Side-chain swaps in a minibinder against a Bacillus protein

The target was the gamma-butyrobetaine hydroxylase-like N-terminal domain-containing protein from Bacillus.

Target sequence: MFTVFDIGPWVIEADAAETRKQHEKPWDDRCDCANCRNFSEAMNLLPAEKTRLFTQFGIRPSVCHDVGEIGKENGLHHYAGSYPIVGRLGEGWPKSHIEKAGDIRFSFSLPSTRFFIPKDFPDPIIHLDFSLLLPWVLEEDAD

Starting binder: QEKEEKRDLLIFAFLRFLRRVRALFKYFSSSAEDKKNPKEFKAAFRKLVEGVYELLREFINSFREIFRRQ

Here is the predicted structure of the unmutated complex.
């Protein structure tokens, strides 16, 4: 069921239940490199309050099809990525805006290609684009 | 202030572009290792080219939006 979310300058119609259902599907082509595994583990360690930005839409923060490390800052790893959401952006949405939720920078956009969207993910689709700093939490060395 | 905001938006878009291009090449490299049939290799290469064009279009559109004239 679609509900309305007012976040920053965006008005979003999204189906959090359907989004969650899609994010709970098995991930066959998941990247298993150290950076991706670290993202998953570090996101699982964040308190629920810090991940509410994502979970309110049904997103599982530790499961991301489109994430990568873009650098390091003060001993932390700078990750950027996108989560798909079953939803649509309200008319007049700002195409060039970045909002903050605590330490997380984010924006919403429309998909330009289905390559970075899980197979059979239902329309309508929007992206929640984000970046944040996460510690290294794996026993193995980074890189 | 407005110049700094546009800089942040451009960096955000550019880093997304680079991350996704890197992912496309990684996917192609993995697919190419398994494909010894010329038809399968050509299909994988076509997907790579199409993906790069779509990502370039996405970035160019982001750039135009950030620096839209008043």
């Amino acid at each position: 069921m679609f509900t309305v979310f007012d976040i920053g300058p965006w008005v979003i119609e999204a189906d959090a239940a359907e989004t969650r259902k899609q994010h709970e599907k098995p991930w066959d082509d998941r990247c298993d490199c150290a950076n991706c595994r670290n993202f998953s583990e570090a996101m699982n360690l964040l308190p629920a309050e810090k991940t509410r930005l994502f979970t309110q839409f049904g997103i599982r923060p530790s499961v991301c099809h489109d994430v990568g490390e873009i650098g390091k800052e003060n001993g932390l790893h700078h990750y950027a990525g996108s989560y798909p959401i079953v939803g649509r952006l309200g008319e007049g949405w700002p195409k060039s805006h970045i909002e903050k939720a605590g330490d997380i920078r984010f924006s919403f956009s429309l998909p330009s290609t289905r390559f970075f969207i899980p197979k059979d993910f239902p329309d309508p689709i929007i992206h929640l684009d984000f970046s944040l700093l996460l510690p290294w939490v794996l026993e193995e060395d980074a890189d | 202030q407005e110049k700094e905001e546009k800089r942040d938006l451009l960096i955000f878009a550019f880093l997304r572009f680079l991350r996704r291009v890197r992912a496309l090449f990684k996917y192609f490299s993995s697919s190419a290792e398994d494909k010894k049939n010329p038809k399968e290799f050509k299909a994988a290469f076509r997907k790579l080219v199409e993906g790069v064009y779509e990502l370039l279009r996405e970035f160019i559109n982001s750039f135009r939006e950030i620096f839209r004239r008043q």

All structures and outcomes described here were computed, and none was measured in an experiment.

The first variant changed binder arginine 19 to methionine, arginine 64 to glutamate and glutamate 65 to serine. Arg19 had formed a salt bridge with target Asp66 and hydrogen bonds to the target backbone. Glu65 had rested against target Lys95, while Arg64 had no lasting partner. With these swaps, predicted affinity fell. The model could not place the binder reliably, possibly because Arg19's polar bonds were gone. The starting design remained the reference, the best so far, which served as each variant's parent and comparison until something improved on it.

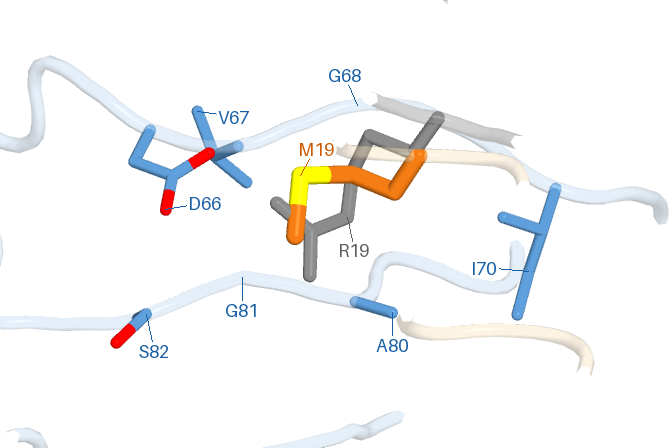
Arginine 19 to methionine near target Asp66 and Ala80, with the old side chain gray, the new one orange and target residues blue. Dashes in these pictures mark polar contacts in a single prediction; only those that persist from model to model count as bonds in the text.

The second variant changed leucine 15 to aspartate and arginine 16 to asparagine. Leu15 had lain against target Ile70, and Arg16 had formed a salt bridge with target Asp129. When these went into the binder, predicted affinity rose sharply. Asp15 still met Ile70, while Asn16 only grazed Asp129. Binder Phe12 gained target Arg105 and Phe106, and binder Arg19 added a bond to the backbone of target Gly81. A shorter residue at 16 may have let the helix settle better, though neither swap was tested alone. This became the reference.

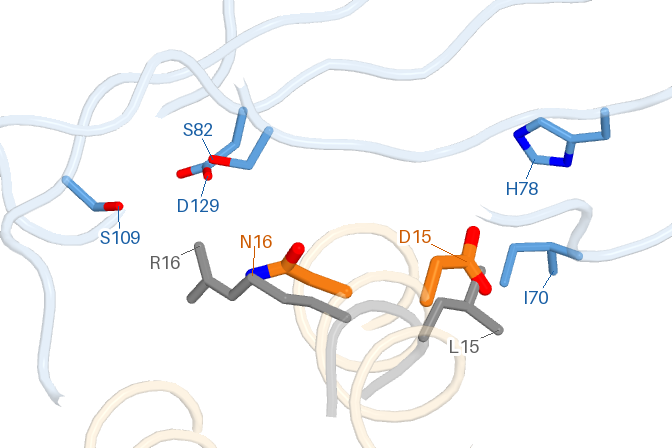
Leucine 15 to aspartate and arginine 16 to asparagine, near target Ile70 and Asp129.

Next came arginine 19 to glutamine, arginine 20 to lysine and isoleucine 66 to valine. Both arginines had paired with target Asp66, Arg20 also meeting target Ser82 and Phe116, and binder Ile66 had brushed target Ser96. With the swaps introduced, modelled affinity held about steady, and the reference stayed. Lys20 reproduced the arginine's contacts, and Gln19 lost the backbone bonds but hydrogen-bonded to Asp66. Position 19 could apparently manage without a charge.

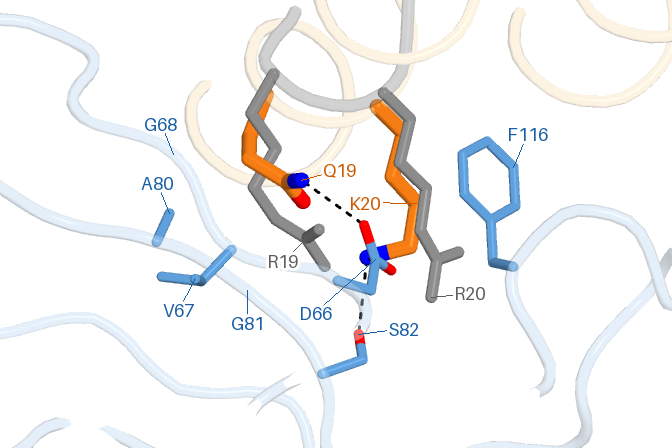
Arginine 19 to glutamine and arginine 20 to lysine, near target Asp66, Ser82 and Phe116.

The fourth variant changed aspartate 8 to histidine and leucine 55 to alanine. Asp8 had skimmed target Ile98, and Leu55 had pressed against target Phe116. With this pair, expected affinity dropped steeply, and no dependable bound structure emerged. Alanine may have left the Phe116 ring poorly covered, although the histidine could also have contributed.

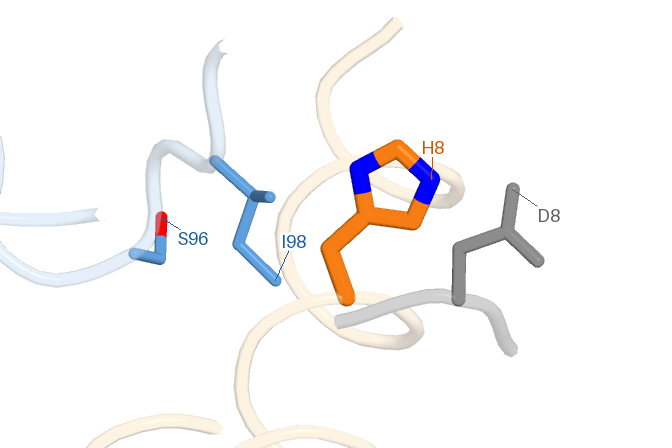
Aspartate 8 to histidine, near target Ser96 and Ile98.

The fifth combined phenylalanine 12 to leucine, leucine 18 to phenylalanine and leucine 24 to methionine. Phe12 had spanned target Ile98, Arg105, Phe106, Ser107, Asp129 and Phe130. Leu24 had met target Phe115 and Phe116, and Leu18 had no regular partner. When these were put in, predicted affinity fell. Met24 kept its neighbours and Phe18 found none, but Leu12 only grazed target Ile70 and Ile98. Leucine was probably too small to replace the flat aromatic ring.

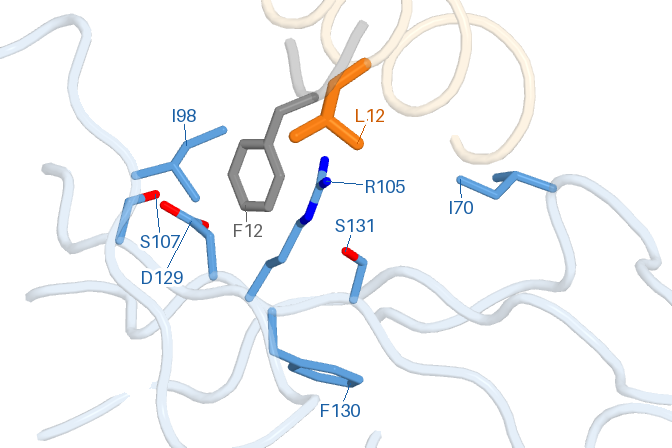
Phenylalanine 12 to leucine, near target Ile98, Arg105 and Phe130.

The sixth changed phenylalanine 12 to lysine, leucine 24 to methionine and lysine 26 to leucine. Phe12 had covered its broad patch, Leu24 had met target Phe115 and Phe116, and Lys26 had brushed target Cys31 and Cys33. With these introduced, computed affinity fell. The binder sat differently, with Lys12 forming a salt bridge to target Asp32, Met24 on target Ile70 and Leu26 on target Gly81. A charged chain likely suited the ring's old site poorly.

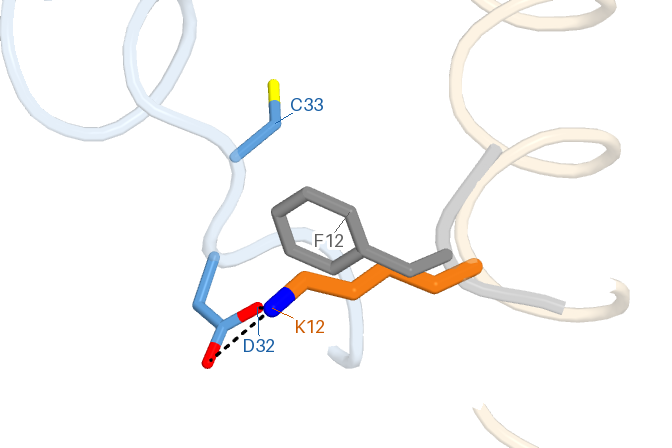
Phenylalanine 12 to lysine near target Asp32 and Cys33, with the old binder laid onto the new pose.

The seventh changed arginine 19 to valine, arginine 20 to valine and tyrosine 27 to leucine. The arginines had held target Asp66, and Tyr27 had leaned on target Phe115. With these swaps, predicted affinity fell a long way, and the binder's position became uncertain. Valine is short, cannot hydrogen-bond through its side chain and favors helices less than arginine, any of which may have mattered.

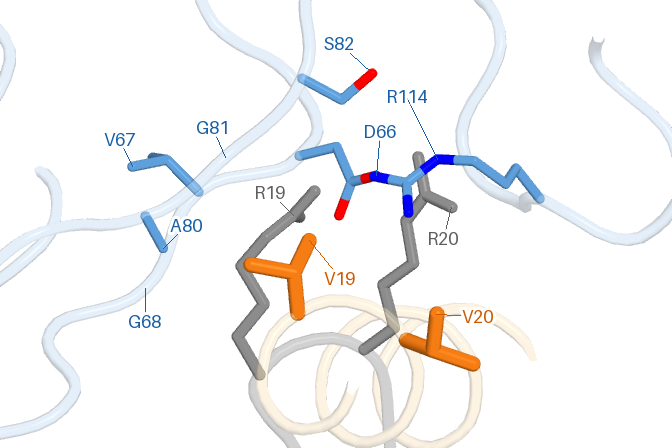
Arginines 19 and 20 to valine, near target Asp66, Gly81 and Ser82.

The eighth combined leucine 9 to histidine, arginine 19 to asparagine and lysine 26 to phenylalanine. Leu9 had nestled against target Ser96, His97 and Ile98, Arg19 had bonded to target Asp66, Ala80 and Gly81, and Lys26 had lightly touched target Cys31 and Cys33. When these entered the binder, modelled affinity dropped sharply, with no reliable placement. Asparagine may have been too short to do what glutamine had done, and histidine may have fitted the loop poorly.

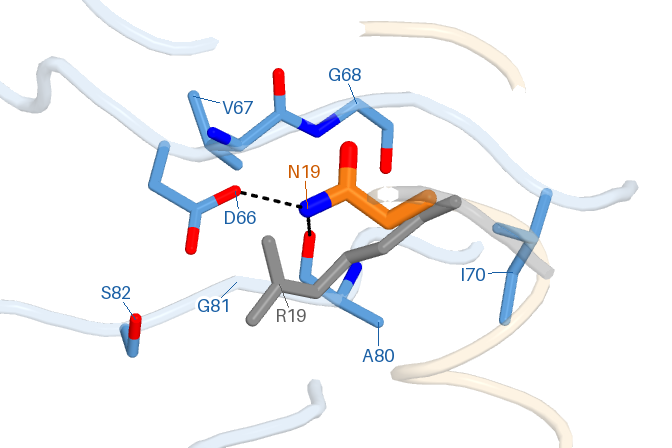
Arginine 19 to asparagine, near target Asp66, Ala80 and Gly81.

The ninth changed arginine 19 to methionine, glutamate 54 to alanine and glutamate 65 to serine. Arg19 had paired with target Asp66, Glu54 had skimmed target Ser112, and Glu65 had met target Lys95. With these introduced, expected affinity fell. Ala54 had no stable contact, and Ser65 hydrogen-bonded to target Ser96. Met19 occupied the arginine's site without its polar bonds, suggesting that filling the space was not enough.

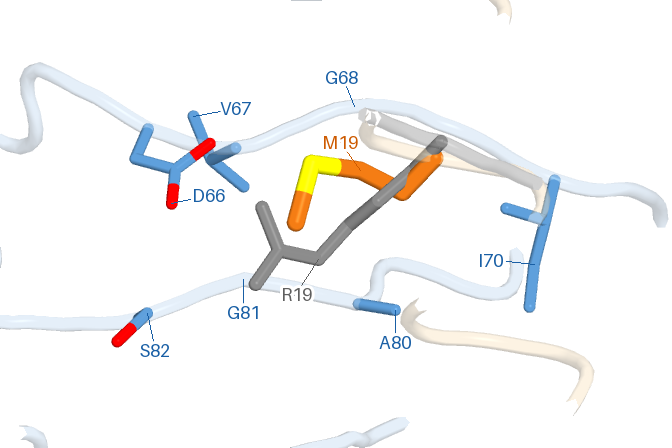
Arginine 19 to methionine, near target Asp66, Val67 and Gly68.

The tenth changed aspartate 15 to tyrosine, arginine 19 to methionine and isoleucine 66 to lysine. The old residues had touched target Ile70, the Asp66 site and, faintly, Ser96, respectively. With this combination, predicted affinity fell steeply. No trustworthy structure was available to explain it, but a bulky tyrosine may have compounded the loss of Arg19.

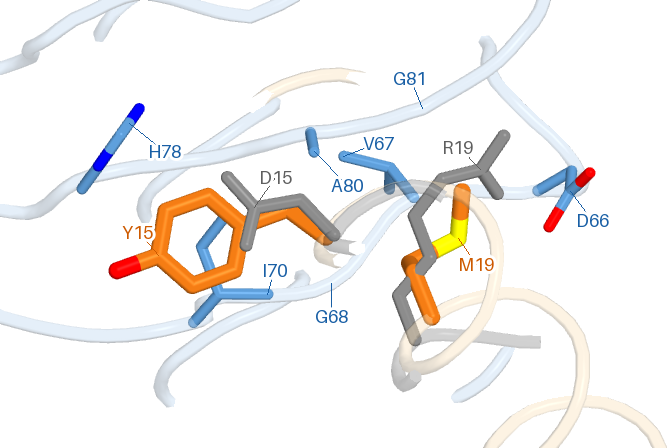
Aspartate 15 to tyrosine and arginine 19 to methionine, near target Asp66, Ile70 and His78.

The eleventh changed aspartate 15 to glycine and glutamate 65 to aspartate, shortening residues that had rested on target Ile70 and Lys95. When these went in, computed affinity was about unchanged, and the reference stayed. Both contacts became marginal, which suggested that neither side chain contributed much.

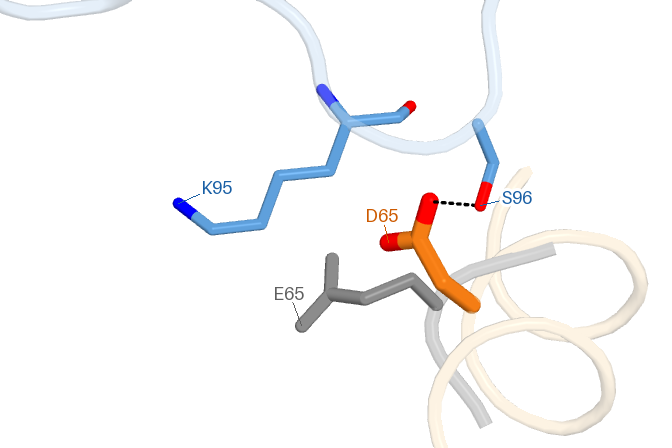
Glutamate 65 to aspartate, near target Lys95 and Ser96.

The twelfth combined phenylalanine 12 to asparagine, glutamate 65 to valine and isoleucine 66 to tyrosine. Phe12 had covered the patch around target Ile98 and Phe130, Glu65 had met target Lys95, and Ile66 had brushed target Ser96. With these introduced, predicted affinity dropped greatly, and the binder could not be placed with confidence. As with leucine and lysine at 12, losing the ring was a likely cause.

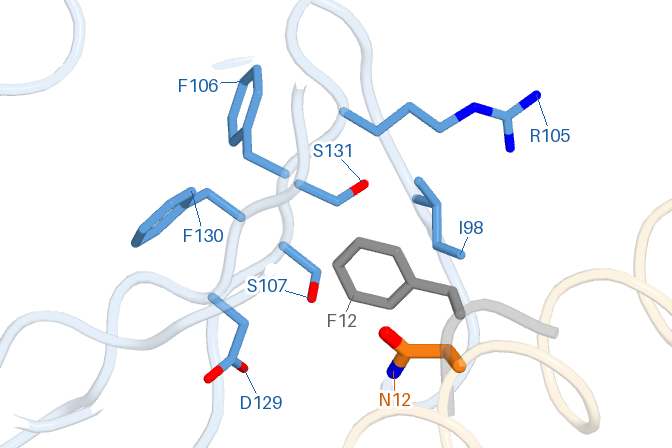
Phenylalanine 12 to asparagine, near target Ile98, Phe106 and Phe130.

The thirteenth changed leucine 18 to arginine, glutamate 54 to alanine and glutamate 65 to alanine. Leu18 had lacked a steady partner, Glu54 had grazed target Ser112, and Glu65 had lain against target Lys95. With these swaps, modelled affinity rose. Arg18 lay along target Ile70 and hydrogen-bonded to its backbone, while both alanines made only light contact. The new bond may have helped, as may alanine's preference for helices. All three swaps passed into the new reference.

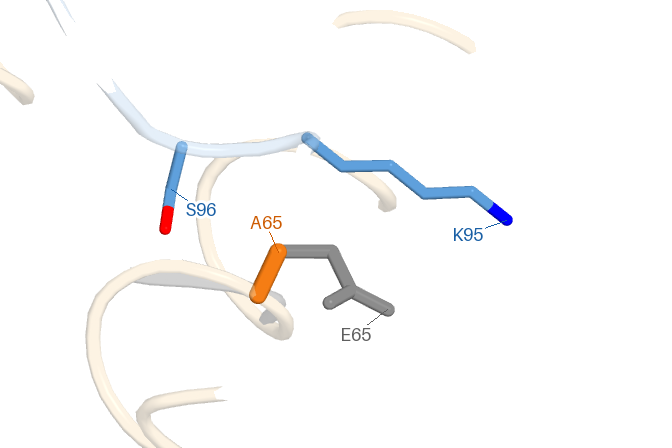
Glutamate 65 to alanine, near target Lys95 and Ser96.

The fourteenth changed arginine 19 to methionine and asparagine 61 to aspartate. Arg19 had bonded to target Asp66, Ala80 and Gly81, whereas Asn61 had no consistent contact. When the pair was put in, predicted affinity fell. Asp61 also found no partner. Met19 extended its packing to target Val67, Gly68 and Ile70 but made no polar bonds, again implying that packing could not replace them.

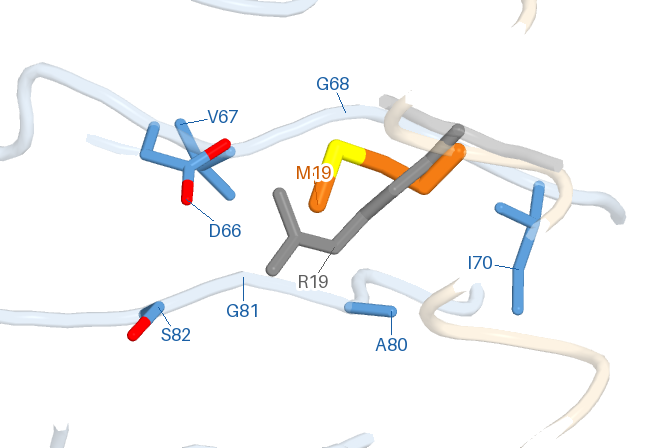
Arginine 19 to methionine, near target Asp66, Gly68 and Ile70.

The fifteenth changed arginine 19 to methionine, arginine 20 to methionine and alanine 23 to leucine. Both arginines had paired with target Asp66, Arg20 had also bonded to target Ser82 and His127, and Ala23 had sat against target Phe116. With these introduced, expected affinity fell sharply, leaving no convincing bound arrangement. Asp66 had been deprived of both positive partners, a plausible cause, and leucine may have crowded Phe116.

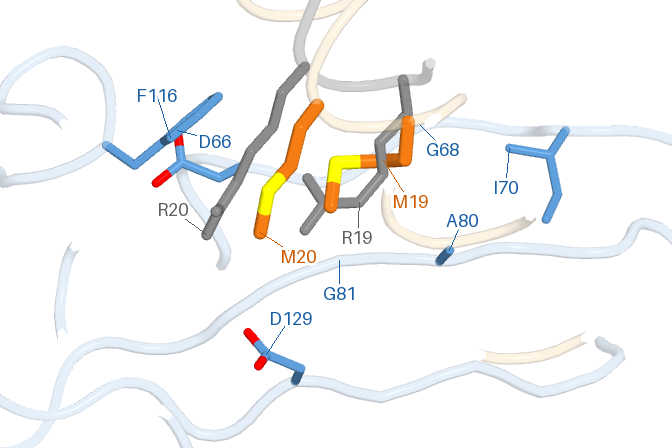
Arginines 19 and 20 to methionine, near target Asp66, Phe116 and Asp129.

The sixteenth changed glycine 51 to asparagine, isoleucine 66 to valine and phenylalanine 67 to arginine, all in the binder's second helix. Ile66 had brushed target Ser96, and the others had no lasting contact. With these swaps, predicted affinity rose. Asn51 hydrogen-bonded to target Thr113, Val66 still brushed Ser96, and Arg67 remained unengaged. The added bond was one possible reason, and replacing a flexible glycine within a helix was another. This variant became the reference.

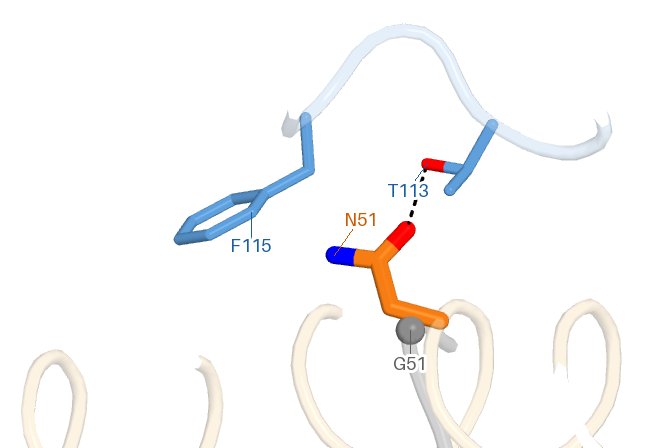
Glycine 51 to asparagine, near target Thr113 and Phe115.

The seventeenth changed arginine 20 to glutamine and tyrosine 27 to phenylalanine. Arg20 had bridged target Asp66 and Asp129 while contacting Ser82 and Phe116, and Tyr27 had rested on target Phe115. When these went into the binder, computed affinity dropped steeply, and its placement was unreliable. Since position 27 kept a ring, losing the charge between two aspartates seemed the likelier cause.

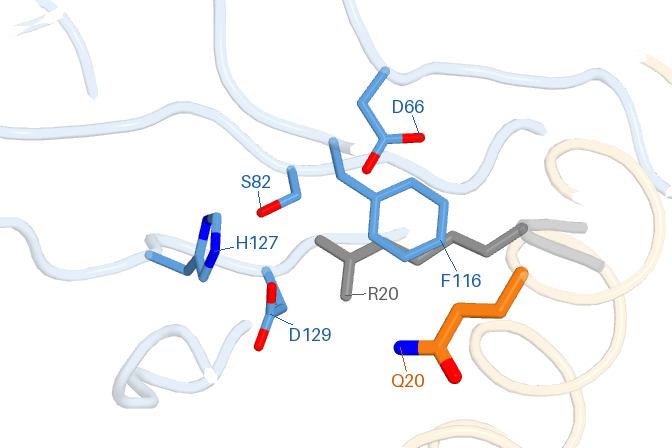
Arginine 20 to glutamine, near target Asp66, Ser82 and Asp129.

The eighteenth changed glutamine 1 to methionine, arginine 20 to methionine and asparagine 61 to aspartate. Only Arg20 had engaged the target steadily, notably at Asp66 and Asp129. With these introduced, predicted affinity fell greatly, and the model settled on no clear complex. Methionine offered length without charge, so the result pointed again to the salt bridges.

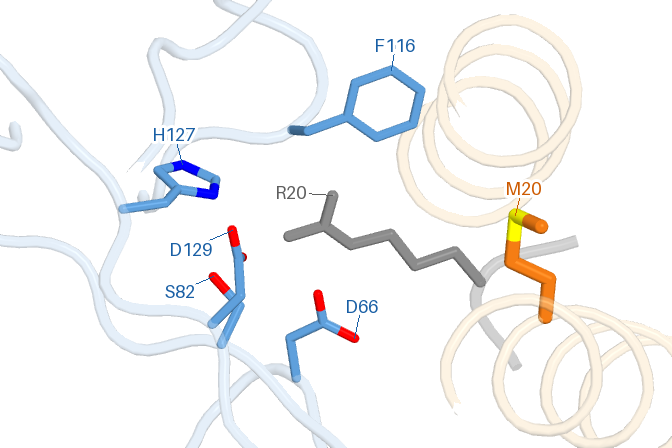
Arginine 20 to methionine, near target Asp66, Phe116 and Asp129.

The sixteenth variant was the best overall, with a predicted affinity far above that of the start. It carried Asp15, Asn16, Arg18, Asn51, Ala54, Ala65, Val66 and Arg67.

Final binder: QEKEEKRDLLIFAFDNFRRRVRALFKYFSSSAEDKKNPKEFKAAFRKLVENVYALLREFINSFRAVRRRQ

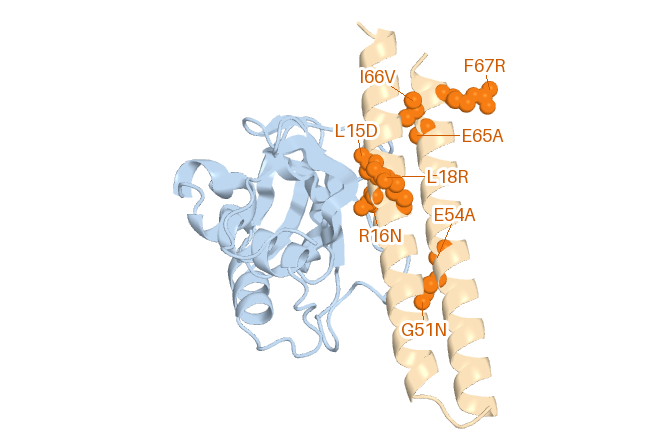
The whole final complex, with the target pale blue, the binder pale orange and side chains that differ from the start as orange spheres.

The predictions favored an interface carried by binder positions 12, 19 and 20. Position 12 did best with an aromatic ring across the patch around target Ile98, Phe106 and Phe130. Position 19 appeared to need a long hydrogen-bond donor for target Asp66, either arginine or glutamine. Position 20 appeared to need a positive charge near target Asp66 and Asp129, either arginine or lysine. Around these, the best design kept binder Leu9 against the target's Ser96 to Ile98 loop, and binder Leu24, Tyr27 and Leu55 over target Phe115 and Phe116.

Predicted gains came with a shorter residue at binder position 16 and new hydrogen bonds from 18 and 51, though always alongside other swaps, and position 65 tolerated smaller side chains. The predictions argued against removing the ring at 12, placing a short or nonpolar residue at 19, neutralizing 20 and, less certainly, trimming the leucine at 55.